# Mutating a minibinder against the flagellar protein FlgN

The target is the flagellar protein FlgN from Pseudomonadota.

Target sequence: MKRADAVLRLVRDMHSDAAAYRDLRTLLDAQFDAAVRHDAVAVRDIAGHIAESVERLDARRVLRVRLVTQLFGADARMDSMFDAMATDNGVRCRALWQELEEHVVECKRLNARNCALMSDQYEIMTRLLHGEDQTYAPA

Starting binder sequence: GAMKLLKRALRVIKRFLKRLKENPDEADIKLAIKWLELQVYAAELLEVVGKYVEAKAEGDEERAEELEEEMEELVEKMEEVEEEL

The two are predicted to dock like this:
Amino acid sequence: MKRADAVLRLVRDMHSDAAAYRDLRTLLDAQFDAAVRHDAVAVRDIAGHIAESVERLDARRVLRVRLVTQLFGADARMDSMFDAMATDNGVRCRALWQELEEHVVECKRLNARNCALMSDQYEIMTRLLHGEDQTYAPA
Amino acid sequence: GAMKLLKRALRVIKRFLKRLKENPDEADIKLAIKWLELQVYAAELLEVVGKYVEAKAEGDEERAEELEEEMEELVEKMEEVEEEL
Repeated sequence: MKRADAVLRLVRDMHSDAAAYRDLRTLLDAQFDAAVRHDAVAVRDIAGHIAESVERLDARRVLRVRLVTQLFGADARMDSMFDAMATDNGVRCRALWQELEEHVVECKRLNARNCALMSDQYEIMTRLLHGEDQTYAPA
Repeated sequence: GAMKLLKRALRVIKRFLKRLKENPDEADIKLAIKWLELQVYAAELLEVVGKYVEAKAEGDEERAEELEEEMEELVEKMEEVEEEL
């Protein structure tokens, strides 16, 4: 693959990633809402969509690492690609990369929030069952 | 009993929450997929617990026993998800 074609692929994939992360944040919020209303069917359906998105994001990440390594060496980073581009294009591409990094941080925060909600729901249910066990315990 | 099963499930969820907050980059996709699997089982378990409470309130002990077996199966699946990390 020519260097120019590889760079075009990397930029195209970064735009695809940005769109996918925006959708992923929406899915994570929808999953939070489904969990709040105790809708297990919705939780399962949304989890399927999230899994598909995460797998596609990972596939593009794997290819990105391979292409950057092939173009700039085993220790290369995305900065190597940005520095090799024309100044205006490199600035725009770096800004897109920074946006992607911010999306990753936010998706991790939303995922942890969803896990914390589940933990809270289980604590509540455990207390309810504890009270029920005491009510039914022999006197 | 049912409370003991829920306490087992809660421990798994709390350990996953800790891992999500620690957030090692190289484990992100594997951890994310495992959390998704766990979350589905956990949501299903809460529904089964609701049915179990109803069966007990109705005095339907045979139904309650069937639901408790289903609860144990879901807890075991949650523990298996964690063991695969």

All structures and binding effects described here are computed predictions, not experimental findings.

## Variant 1: L6P/K7E/I29V/A43K

L6P/K7E/I29V/A43K gives a large loss in predicted affinity. The variant cannot be placed reliably on the target, so only the old contacts offer clues. In the binder's first helix, L6 lies against target Y122, M125 and L129, and K7 against T126. In its second, I29 meets target V54 and D58, and A43 meets A40 and V43. Proline may disrupt the first helix, and lysine may not fit the alanine's space. The starting design remains the current lead.

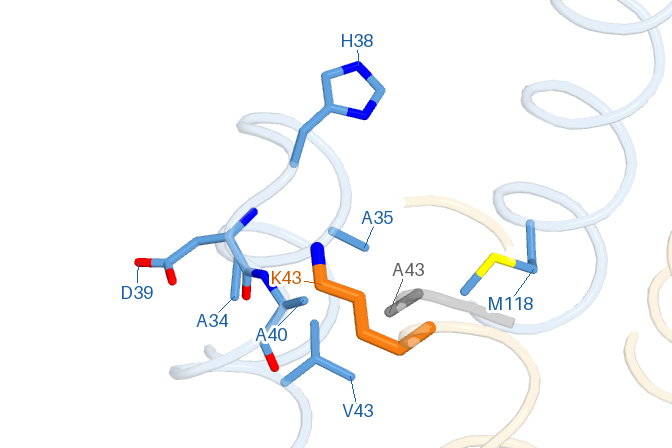
A43K near target A40 and V43, with the variant laid onto the earlier pose; the old side chain is gray, the new one orange and target residues blue. Here and below, any dashes link polar atoms that lie close in one sampled model; some don't hold up in repeat predictions, and the text doesn't count them.

## Variant 2: L20N/L46D

L20N/L46D probably leaves the binder holding the target less tightly. Binder L20 covers target A112 and C115, whereas asparagine only grazes K108 and N111. Binder L46 rests against target Q121, Y122 and M125. Aspartate there hydrogen-bonds to H38 and, through a backbone atom, to Y122, but keeps only the packing with M125. The new bonds apparently do not repay the loss of two hydrophobic side chains.

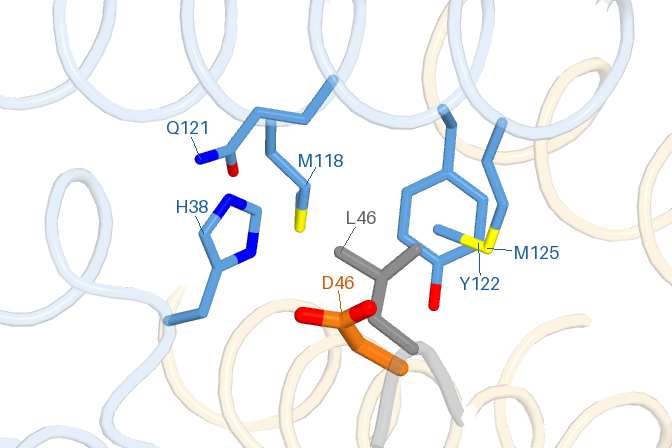
L46D among target H38, M118, Q121, Y122 and M125.

## Variant 3: K7L/A9L/L10Y/F16V

With K7L/A9L/L10Y/F16V in place, the binder is predicted to fall far short of the current lead, and no dependable complex emerges. In the lead, binder A9 and L10 both touch target Y122, with L10 also reaching S119 and E123. Binder K7 meets target T126, and F16 just brushes C115. Enlarging two neighbors of Y122 may crowd it, though any of the four mutations could contribute.

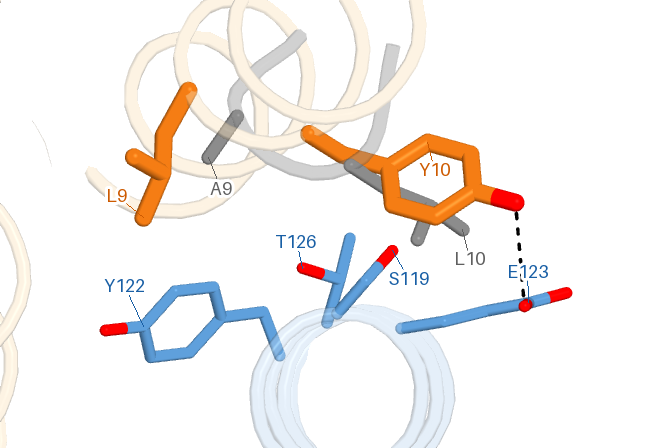
L10Y and A9L beside target S119, Y122, E123 and T126.

## Variant 4: A2L/L6I/A42M/L46R

The binder bearing A2L/L6I/A42M/L46R performs much worse than the current lead in the prediction. Binder L2 gains a hold on target L129, but I6 only skims the surface that leucine covered. Binder M42 and R46 each have a backbone hydrogen bond with target Y122, yet neither packs against it, and R46 also gives up Q121 and M125. Binder A9 loses Y122 too, so a plausible cause is the unraveling of nonpolar contacts around this tyrosine.

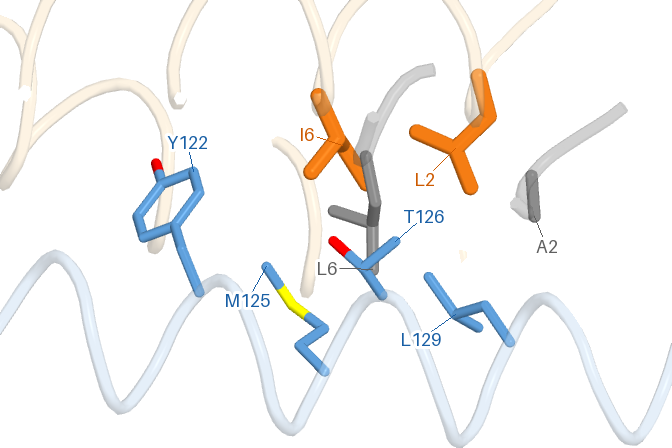
L6I and A2L facing target Y122, M125, T126 and L129.

## Variant 5: M3E/L46F

The modeled complex suggests that M3E/L46F tightens binding relative to the current lead. Binder E3 keeps methionine's contacts with target L129 and H130 and adds a hydrogen bond to H130, although it lies near the like-charged D133. Binder F46 retains target Q121, Y122 and M125, extends to H38 and makes a backbone hydrogen bond with Y122. Both mutations add interactions while preserving the old ones, and either could explain the gain. This variant becomes the current lead.

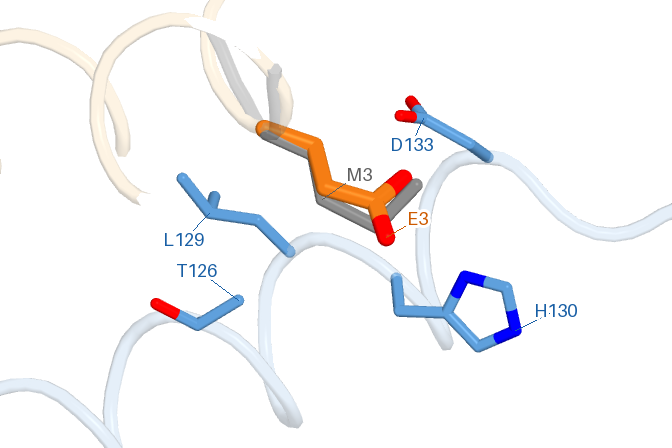
M3E near target T126, L129, H130 and D133.

## Variant 6: D25F/E44D/L45F/F46I

On testing D25F/E44D/L45F/F46I, modeled binding drops sharply. Binder F25, in the loop between the helices, settles against target K108, D44 forms a salt bridge with R44, and F45 keeps leucine's contact with Y122. Binder I46, however, loses target H38, Q121 and the bond with Y122. The shorter, branched side chain may fill this site poorly, but its effect is not isolated.

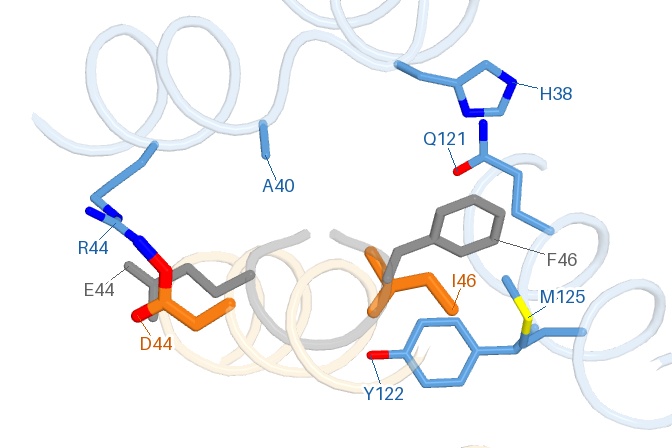
F46I and E44D with target H38, A40, R44, Q121, Y122 and M125.

## Variant 7: L10K/I33L

L10K/I33L yields about the same predicted affinity as the current lead. Binder K10 lets go of target S119, but still lies along Y122 and E123 and forms a salt bridge with the latter. Lysine's long carbon chain can plausibly stand in for leucine while its charged tip finds a partner. Binder L33 keeps target A51 and V54 and adds E55. Neither mutation is retained.

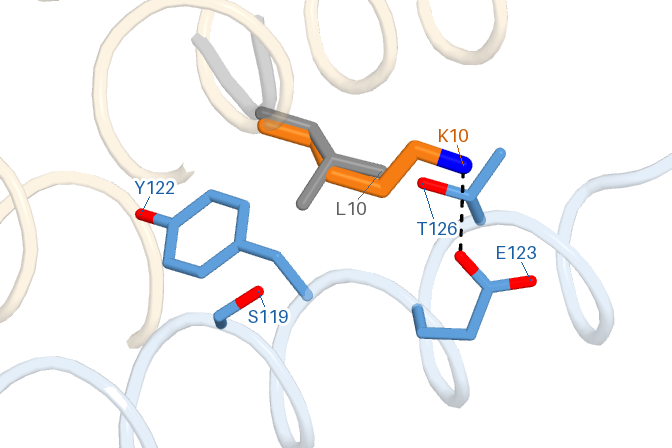
L10K beside target S119, Y122, E123 and T126.

## Variant 8: E26D/I33T/V40R/A42V

E26D/I33T/V40R/A42V is expected to leave binding about as tight as before. Binder D26 gains a backbone hydrogen bond with target K108, and V42 adds M118 to its contact with Y122. Meanwhile, binder T33 keeps target V54 but loses A51, and R40 moves from target R44 to A51. Small gains and losses may cancel, and the current lead stays.

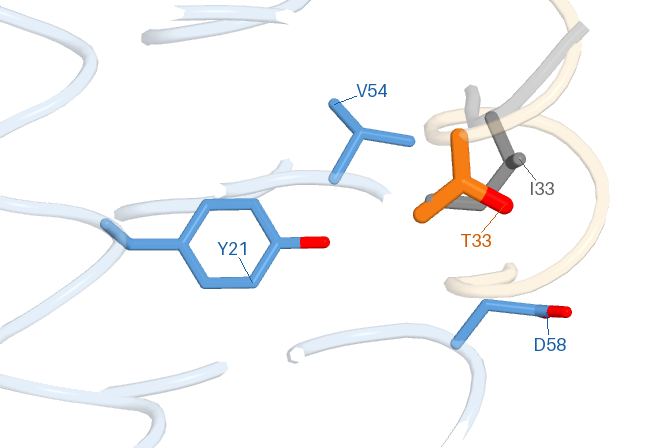
I33T near target Y21, V54 and D58, with the old binder laid onto the new pose.

## Variant 9: E3R/L17G/F46W/V49A

With E3R/L17G/F46W/V49A, the modeled binder appears to underperform the current lead. Binder R3 hydrogen-bonds to target H130 and the T126 backbone, W46 keeps phenylalanine's contacts and adds a bond to H38, and A49 still touches M125. The clearest loss is at binder position 17, where leucine spans target A112, C115 and A116 but glycine hardly reaches C115. Glycine also tends to destabilize helices, so it may outweigh the added bonds.

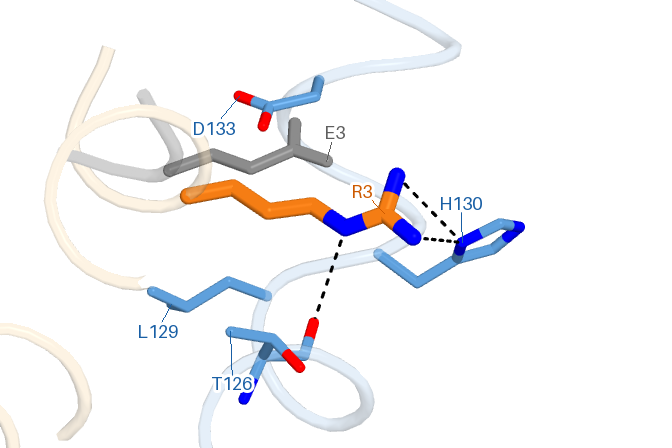
E3R facing target T126, L129, H130 and D133.

## Variant 10: I29A/V49A

The binder carrying I29A/V49A is predicted to perform like the current lead. Binder A29 keeps target D58 but loses V54, and A49 makes only faint contact with M125. Trimming both side chains has little net effect, suggesting that neither is a major anchor. The lead is unchanged.

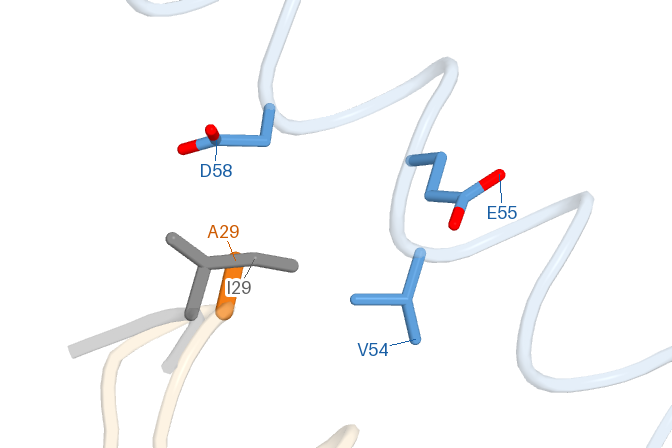
I29A beside target V54, E55 and D58.

## Variant 11: I33L/E47Q

The modeled complex indicates that I33L/E47Q leaves binding essentially unchanged. Binder L33 again adds target E55 to A51 and V54. Binder Q47 stays against target A40 and hydrogen-bonds to the backbone of H38, as an amide can donate a bond that a charged glutamate cannot. These extra contacts bring no clear benefit here, and the current lead stands.

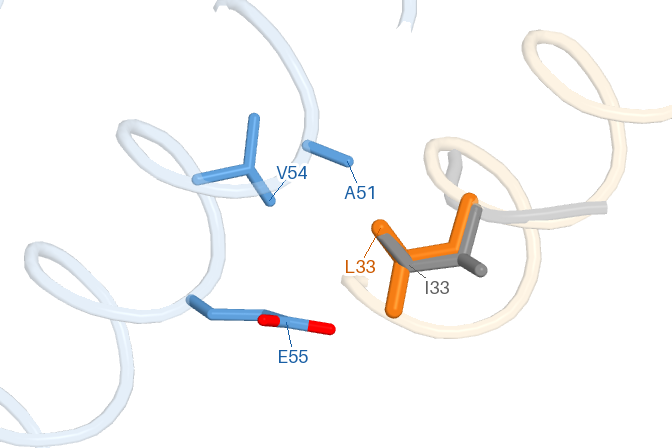
I33L against target A51, V54 and E55.

## Variant 12: I29A/I33L/L45A/E47Q

With I29A/I33L/L45A/E47Q, binding to the target rises in the model. Binder A29, L33 and Q47 repeat their contacts from variants 10 and 11, while A45 largely withdraws from target Y122. L45A is the only new mutation, but the other three have not been tested together without it, so it cannot take sole credit. Less bulk beside Y122 may help, though the contacts do not explain the gain. All four are carried forward in the new current lead.

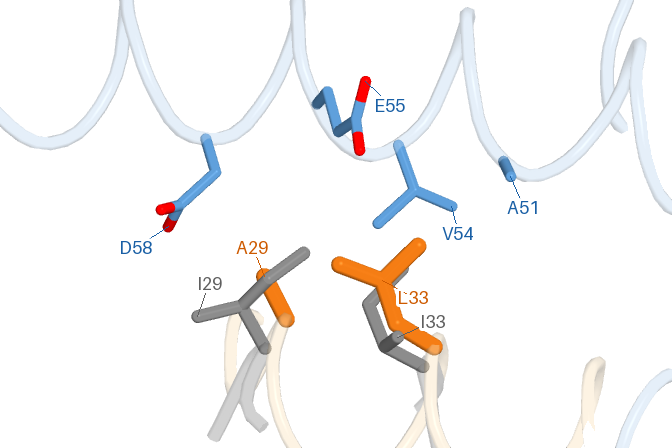
I33L and I29A along target A51, V54, E55 and D58.

## Variant 13: L6N/I13M/L33M/V53D

L6N/I13M/L33M/V53D brings a steep fall in predicted affinity, and the binder shifts on the target. Binder L6 spans target Y122, M125, T126 and L129, of which asparagine keeps only Y122. Binder M13 adds target M118, M33 retains only V54, and D53 places a charge at the fringe of L129. Two polar side chains facing the hydrophobic M125/L129 patch may be costly, since they shed water without finding bonding partners.

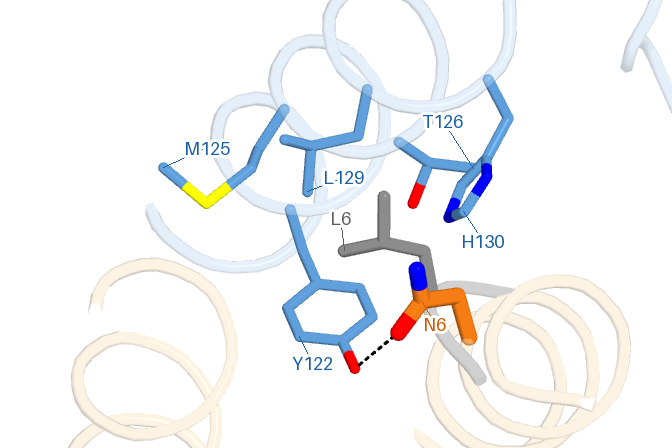
L6N near target Y122, M125, T126, L129 and H130.

## Variant 14: L6A/K7S/A29E/Q39N

L6A/K7S/A29E/Q39N probably leaves the binder holding on about as tightly as the current lead, in a shifted pose. Binder A6 and S7 give up nearly all contact. Binder E29 leaves target D58 for a salt bridge with R64, a hydrogen bond to Y21 and packing that includes R61 and V104, despite the nearby negative D17. Binder N39 loses its packing but hydrogen-bonds to target N111 as well as Q31. These new interactions may offset the losses, so leucine at position 6 is not indispensable. The lead is kept.

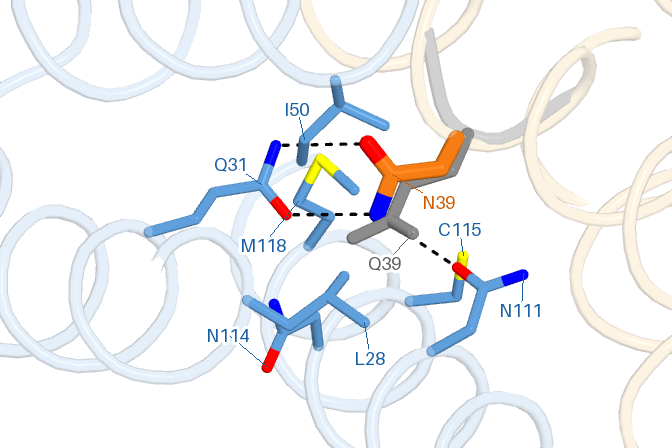
Q39N near target Q31, N111, N114 and M118, with the old binder laid onto the new pose.

## Variant 15: L10H/A29N/V40W/Q47L

With L10H/A29N/V40W/Q47L in place, the binder is predicted to trail the current lead by a wide margin. Binder H10 keeps leucine's contacts and adds hydrogen bonds to target S119, but neighboring binder K14 loses its salt bridge with E123. Binder N29 leaves target D58, and W40 trades R44 for A47 and A51. Binder L47 gains target V41 and R44 but forfeits the bond to H38. The lost polar links may matter, though the contacts do not readily explain so large a drop.

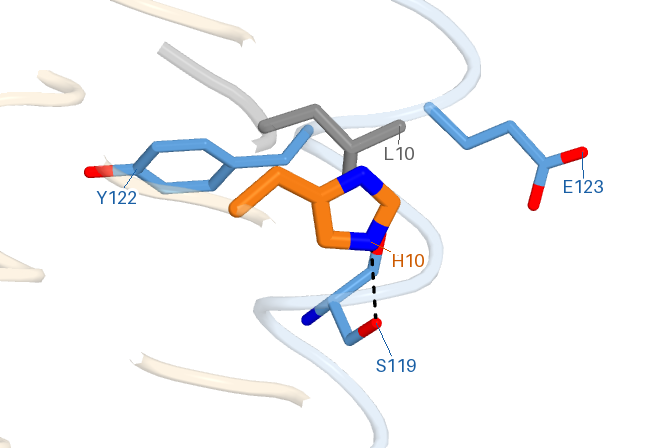
L10H against target S119, Y122 and E123.

## Variant 16: P24L/A27D/F46M/Q47Y

The binder bearing P24L/A27D/F46M/Q47Y roughly matches the current lead in the prediction, although its pose moves. In the binder's loop, L24 makes only glancing contacts, and D27 approaches the like-charged target E101. Binder M46 loses target H38 but keeps Q121, Y122 and M125, suggesting that a flexible hydrophobic chain can serve here. Binder Y47 exchanges target H38 and A40 for V41 and R44. None of these mutations is kept.

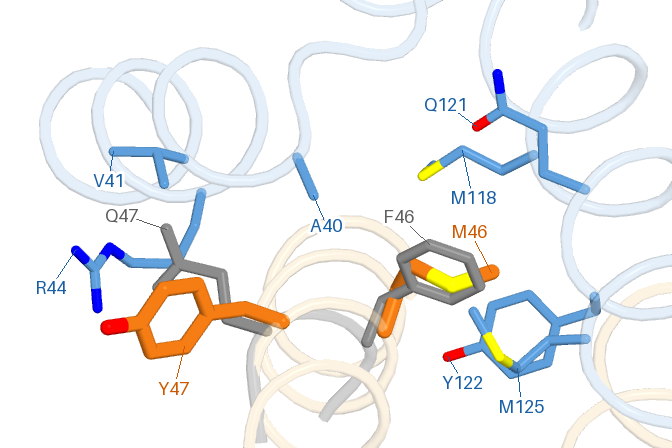
F46M and Q47Y near target V41, R44, Q121, Y122 and M125, with the old binder laid onto the new pose.

## Variant 17: I13V/E26Y

The modeled complex suggests that I13V/E26Y loosens binding relative to the current lead. Binder V13 keeps target S119 and picks up M118, but no longer reaches Y122. Binder Y26, like the glutamate before it, makes only slight contact near target K108. Lost packing around Y122 is a plausible cause, although an effect on the loop cannot be excluded.

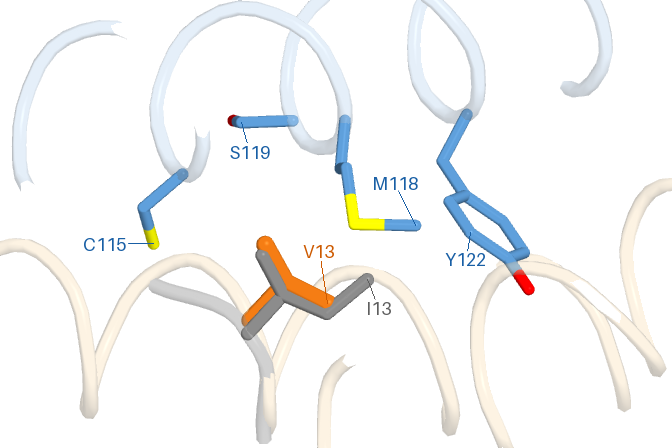
I13V beside target C115, M118, S119 and Y122.

## What the predictions favor against FlgN

The best design is variant 12, which carries M3E/I29A/I33L/L45A/L46F/E47Q relative to the start. It is predicted to bind far better than the starting design, with a confidently modeled interface.

Final binder sequence: GAEKLLKRALRVIKRFLKRLKENPDEADAKLALKWLELQVYAAEAFQVVGKYVEAKAEGDEERAEELEEEMEELVEKMEEVEEEL

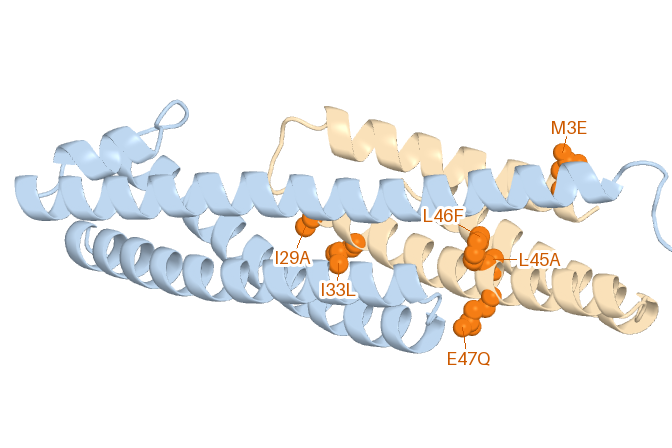
The final complex, with the target in pale blue, the binder in pale orange and side chains that differ from the start as orange spheres.

The predictions favor a snug, largely nonpolar surface around target Y122, built from binder L6, A9, L10, I13, A42 and F46. Position 46 suits phenylalanine, with methionine tolerated in one combination. Position 10 takes leucine or lysine, and the best design has small alanines at 9, 43 and 45.

Binder L17 and L20 extend the hydrophobic surface over target A112 and C115. Binder W35 meets target C115 and M118, and L36 covers A47, I50 and A51, though these two were never varied. Polar side chains sit where they have partners: binder E3 with target H130, K14 with E123, Q39 with Q31, E44 with R44, and Q47 with the H38 backbone. Binder positions 29, 33 and 49 accept smaller residues.

The variants with weaker predicted binding suggest avoiding proline or glycine in the first helix, charged residues at 46, rings at 10, and polar residues at 6 or 20. Because these mutations came in groups, each warning is an inference. Across these variants, extra hydrogen bonds often fail to make up for lost hydrophobic packing.